Researcher: A leucine stands out at this site, a greasy side chain on a helix with acidic residues nearby. It belongs to our target, a carrier domain-containing protein, and the binder is a 66-residue minibinder.

Target sequence: MTAGNRDVHTWLTERVATYLRRSPQDIDTSVPLADYGLDSLTALAITADIEDEFEVTVDDALTWDHPTVDALSEALSGLLGGQPEAARTSEKQA

Starting binder: PPLSPAARRRMLLRLRKELVRLFKANPHAPFDEIYREYLRQVSGPEEDREAVFEEFKAWAERQRAA

Predicted complex (target, then binder):
């Protein structure tokens, strides 16, 4: 079983929706979770859920640094993939 | 020596995350047992730990009521 970015994104959307008491379909994954009223302790609970579900350790400030489902999903997929410093994208240099 | 603002923020986040993790592991435990375990696992200025625990207790009560 390969956990792809799509599986992570779906799982995160559903988890966030549960804490917000909304349908997953009503979550705009590009909107900051704080705009939905997600408090900081619930955000930390999500990081703990991530660690338990995917058996990884994540930064305490993960949801602060990645405040949307899209950003969280991207960050988590990178961690799970064990990617090298692929985030070094020379083509994006300003 | 006082922590830089960034270091203090990171410490406070870690303290909160540890409490949340203890709550998840012990969802039915009385808060005093969670607090004793918290004190065993983490350090930091007493006033910060106490403030973090009071915030956590209020949050956790809301979670149990939901």

How do they meet?

Modeller: Every complex here is a computed model, and every outcome is a prediction drawn from it, with nothing measured. On binder helix 1, R10, K17, R21 and K24 form salt bridges with the target's acidic side chains, while R16 and V20 cover target L41, L44 and A45. From binder helix 3, E55 and W59 also rest against that leucine, L41.

Researcher: What does R14A do to the binder?

Modeller: The modelled interaction is about the same. R14, on helix 1, only grazes target D60, and alanine makes no lasting contact. The mutant also loses salt bridges from binder K17 to target E51 and from binder R21 to target E51 and D52, so the contacts don't explain the even result. The parent sequence stays.

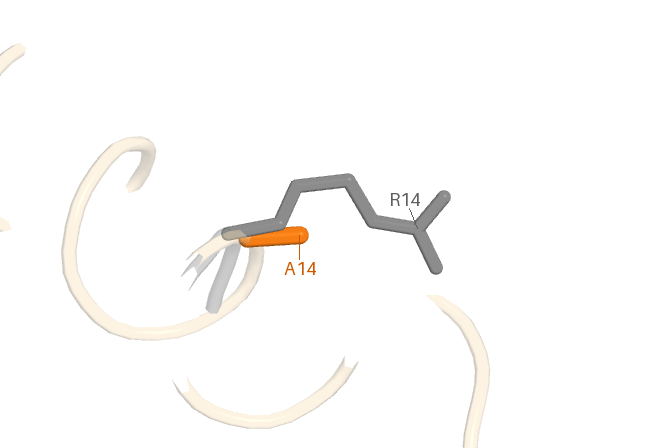
R14A, with the old binder laid onto the new pose, the old side chain gray and the new one orange; target residues, blue in close-ups, are too distant to draw. Dashes in these pictures mark polar contacts in a single prediction; some don't hold up in repeat predictions, and the text doesn't count them.

Researcher: And W59Y, on helix 3?

Modeller: It weakens the modelled interaction. Tryptophan lies against target L41 and A45 and hydrogen-bonds to T42, whereas the mutant cannot be placed reliably. Tyrosine's smaller ring may be unable to cover the patch while putting a donor in the same place.

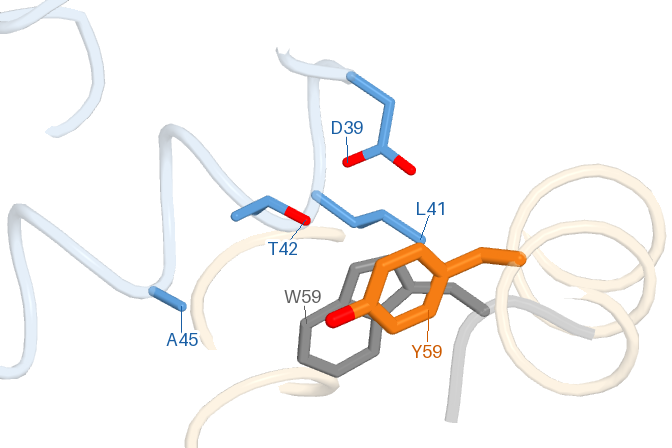
W59Y with target D39, L41, T42 and A45.

Researcher: What about K17Y, on helix 1?

Modeller: The predicted interaction gets weaker. K17 touches target T47, pairs with E51 and D60, and hydrogen-bonds to the backbone of V58. The mutant's position is uncertain, but removing a positive charge between those acids is a likely cost.

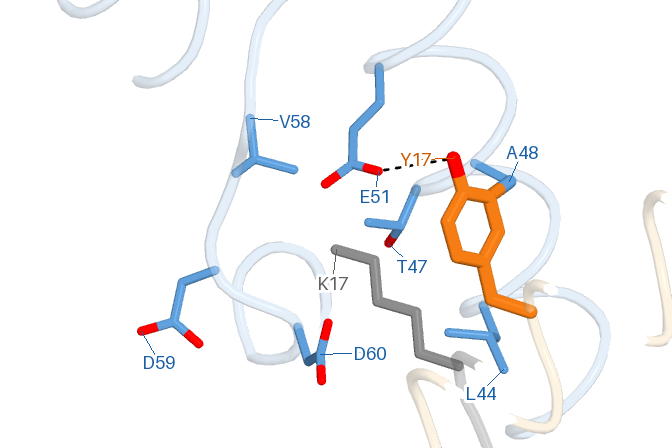
K17Y with target T47, E51, V58, D60 and their neighbours.

Researcher: How does W59F fare?

Modeller: Weaker in the model, with no dependable arrangement of the complex. Phenylalanine remains aromatic, but offers less surface to target L41 and A45 and has no donor for T42. An aromatic ring alone seems insufficient.

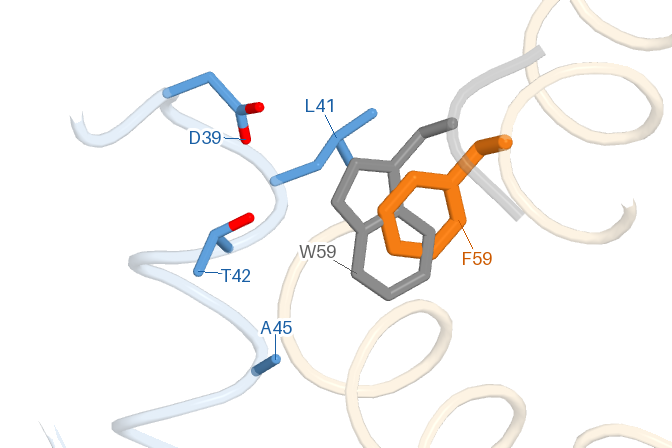
W59F laid onto the earlier design's pose, with target D39, L41, T42 and A45.

Researcher: What happens with L15Q and Y35R together?

Modeller: The modelled interaction gets stronger, and both mutations enter the parent sequence. Neither position 15 on helix 1 nor position 35 on helix 2 holds a contact with the target, before or after. Added positive charge might suit an acidic partner, but the contacts give no explanation, and neither mutation can be credited alone.

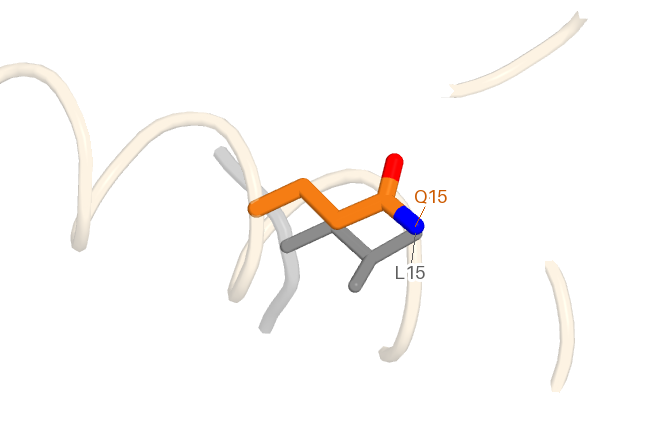
L15Q, with no target residue near enough to draw.

Researcher: And R21K with W59Y?

Modeller: That pair weakens the predicted interaction. Binder R21, on helix 1, sits against target A48 and bridges to E51 and D52, while the shorter lysine merely brushes A48 and E51. Binder Y59 keeps target L41 but loses T42 and A45. Binder V20 gains contact with L41, apparently without making up the difference. Either mutation could contribute.

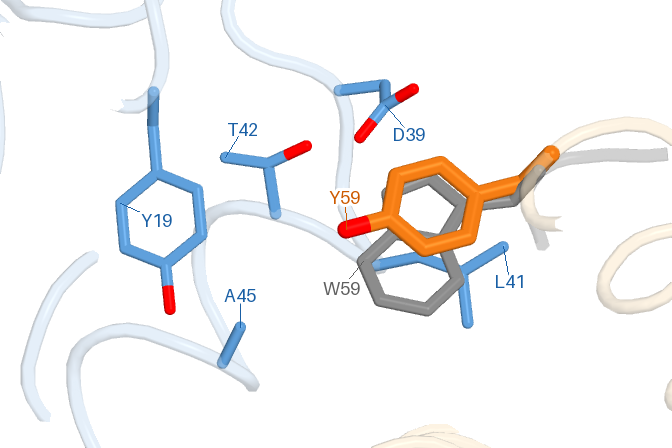
W59Y with target Y19, D39, L41, T42 and A45.

Researcher: What of R16L with K17T?

Modeller: The modelled interaction becomes far weaker. In the parent sequence, R16 lies along target L41 and L44, and K17 touches L44 and pairs with E51 and D60. The mutant has no trustworthy placement. These helix 1 neighbours both lose length and positive charge, which probably matters, though their shares cannot be separated.

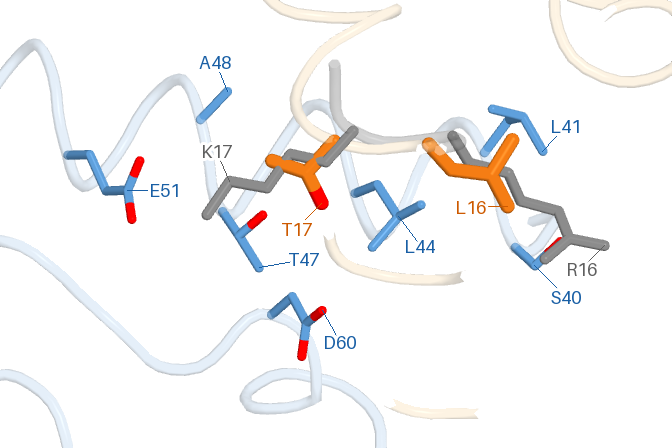
R16L and K17T with target L41, L44, E51, D60 and their neighbours.

Researcher: R14S with E55F?

Modeller: Predicted binding is much weaker. Binder R14 only skims target D60, and E55 on helix 3 leans on target L41. Phenylalanine might seem a natural partner for leucine, but the mutant's geometry is unresolved. The ring may be too bulky there, although nothing isolates it from R14S.

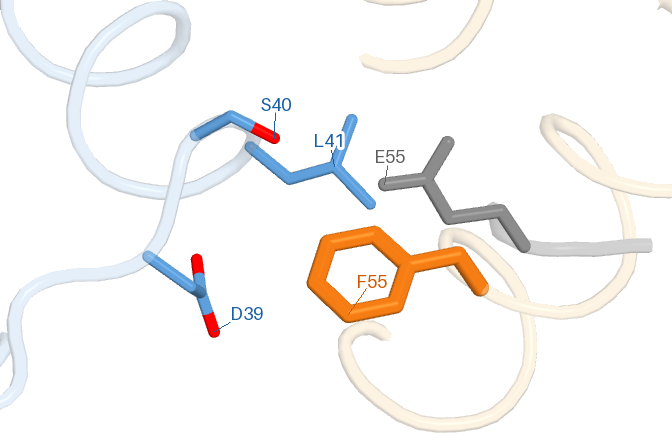
E55F with target D39, S40 and L41.

Researcher: How about K24H with W59Y?

Modeller: A large weakening of the modelled interaction follows, and the binder cannot be positioned with confidence. K24, on helix 1, ordinarily touches target A48 and pairs with D49 and D52. Histidine is shorter and mostly neutral, so it may give up those bridges on top of tyrosine's poorer fit at target L41, T42 and A45.

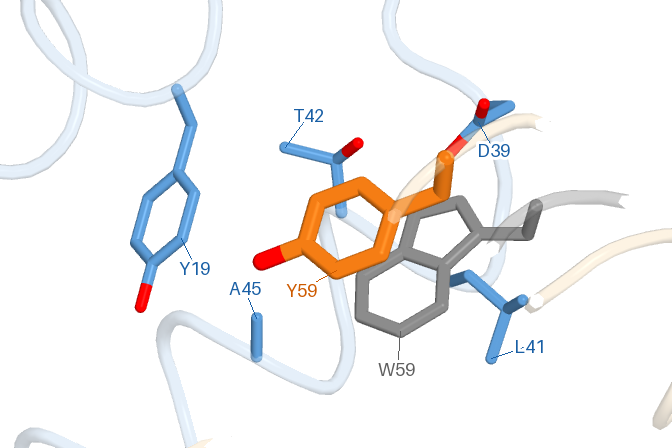
W59Y with target Y19, D39, L41, T42 and A45.

Researcher: What does E18I do?

Modeller: It makes the modelled interaction far stronger and joins the parent sequence. Neither side chain at this helix 1 position stays in contact with the target. Nearby, however, binder K17 gains a hydrogen bond to target T47, and binder V20 settles against target L44. Removing a negative charge may ease repulsion from the acidic surface, or isoleucine may adjust how the helix sits.

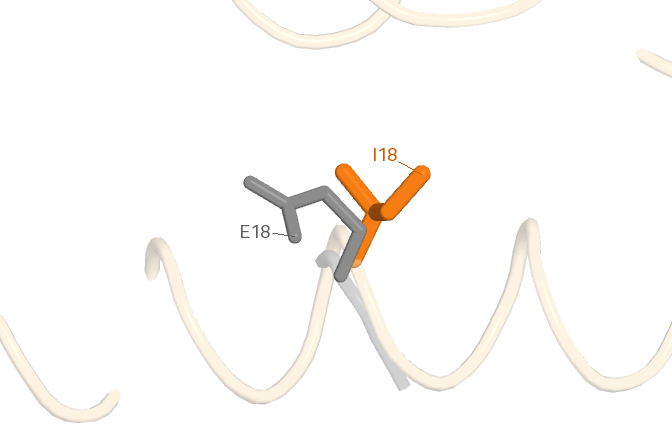
E18I, with no target residue close enough to show.

Researcher: And R9A with K17Y?

Modeller: The interaction is predicted to weaken. On helix 1, R9A removes a faint contact with target W64. Binder Y17 still lies against target L44, T47, A48 and D60, and binder L13 gains contact with L44. But lysine's salt bridges to E51 and D60 and its hydrogen bond to T47 give way to a hydrogen bond with E51. Together with K17Y alone, this suggests that filling the space cannot replace the charge.

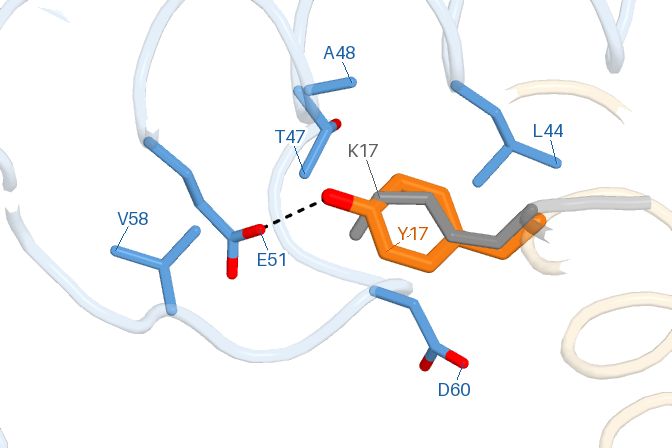
K17Y with target L44, T47, A48, E51, V58 and D60.

Researcher: What about P1S?

Modeller: The modelled interaction strengthens, so the parent sequence takes S1. This is the loop at the binder's amino terminus, where neither proline nor serine has a persistent target contact. The contacts leave the gain unexplained.

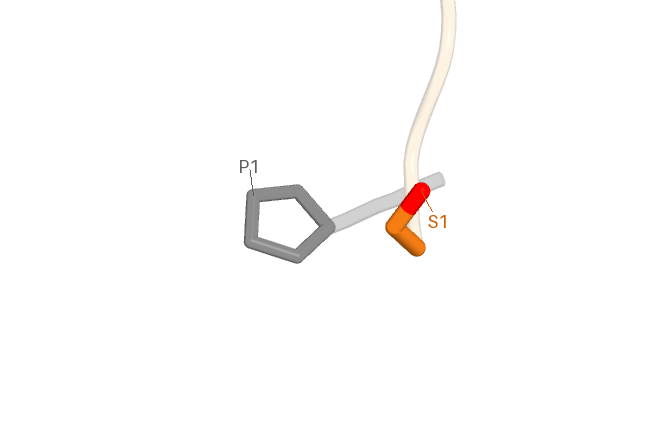
P1S, with the old binder laid onto the new pose and no target residue near enough to draw.

Researcher: How does W59N compare?

Modeller: Its predicted interaction is far weaker. Asparagine still reaches target L41 but loses A45 and the hydrogen bond to T42. Binder E55 also leaves L41, and binder R14 and R62 lose their respective salt bridges to target D60 and D39. Binder L13 gains contact with target L44, and binder Q63 a backbone hydrogen bond to the target's R21, without rescuing it. The large indole ring probably helps seat the surrounding interface.

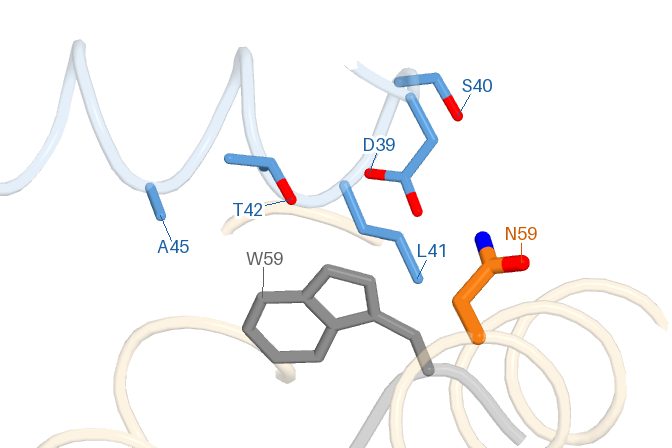
W59N with target D39, S40, L41, T42 and A45.

Researcher: M11Q with N26G?

Modeller: Modelled binding is essentially unchanged, and the parent sequence stays. Binder position 11 on helix 1 and position 26 in a loop lack lasting target contacts in either version, which fits that result.

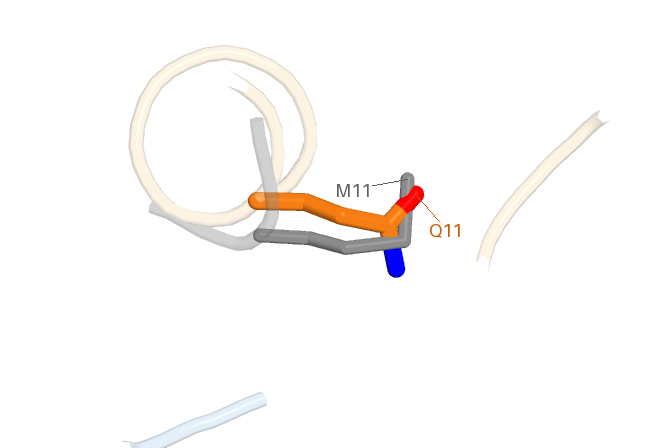
M11Q, with no target residue within drawing range.

Researcher: What happens with R21P in the binder?

Modeller: The modelled interaction weakens sharply. Arginine rests on target A48, hydrogen-bonds to its backbone, and pairs with E51 and D52. No reliable placement emerges for the mutant. Proline removes the charge and lacks the backbone NH that a helix uses, so it may also distort helix 1.

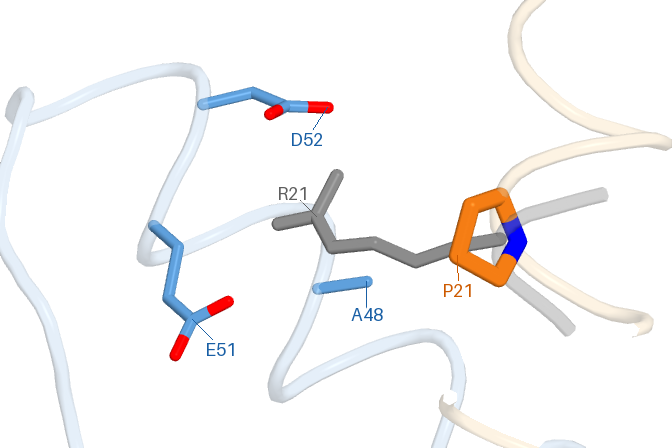
R21P with target A48, E51 and D52.

Researcher: And N26G alone?

Modeller: The predicted interaction holds about level, so the mutation is not kept. Neither asparagine nor glycine in this binder loop engages the target consistently.

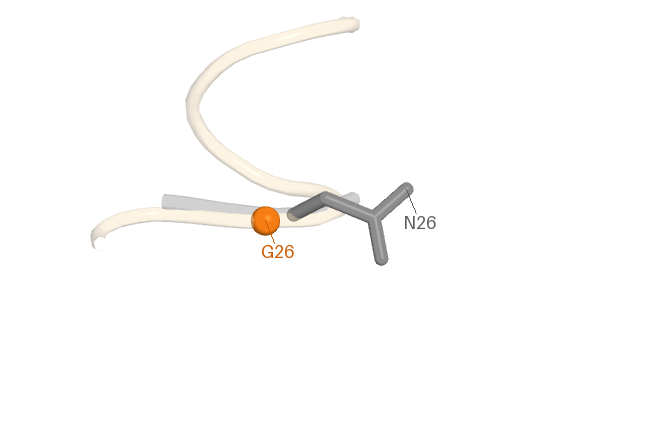
N26G, with no target residue close enough to draw.

Researcher: Which design comes out best overall?

Modeller: The one carrying P1S, L15Q, E18I and Y35R. Its modelled interaction is far stronger than the starting binder's, and its interface is predicted with confidence.

Its sequence is: SPLSPAARRRMLLRQRKILVRLFKANPHAPFDEIRREYLRQVSGPEEDREAVFEEFKAWAERQRAA

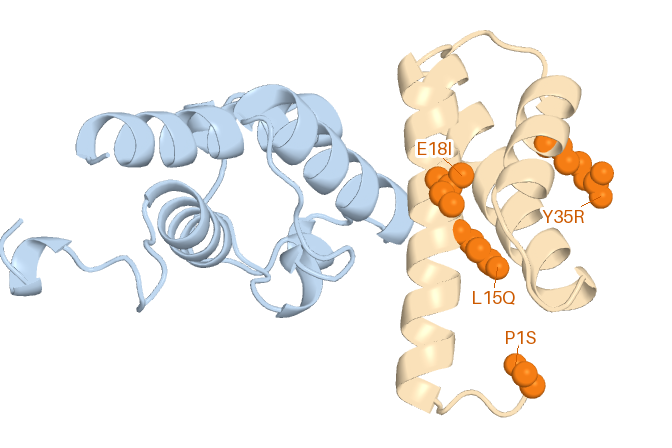
The whole final complex, with the target pale blue, the binder pale orange and the side chains that differ from the start as orange spheres.

Researcher: So what does this target want from a binder?

Modeller: The predictions favor long, positive side chains along binder helix 1: K17 for target E51 and D60, R21 for E51 and D52, and K24 for D49 and D52. The evidence is clearest for K17, since the others change only alongside W59Y or to proline. Binder R10, R14 and R62 add bridges to target D59, D60 and D39, though R14 appears dispensable in the starting design.

They also favor tryptophan at binder position 59, covering target L41 and A45 while hydrogen-bonding to T42. Binder R16, V20 and E55 complete the cover over target L41, L44 and A45, and binder L13 meets target A61 and W64.

They disfavor smaller replacements for that tryptophan, neutral residues at the central salt bridges, and proline within helix 1. The predicted gains all come from positions without steady target contacts, so the pattern to follow is to preserve the interface and vary its surroundings, where a less negative charge may help.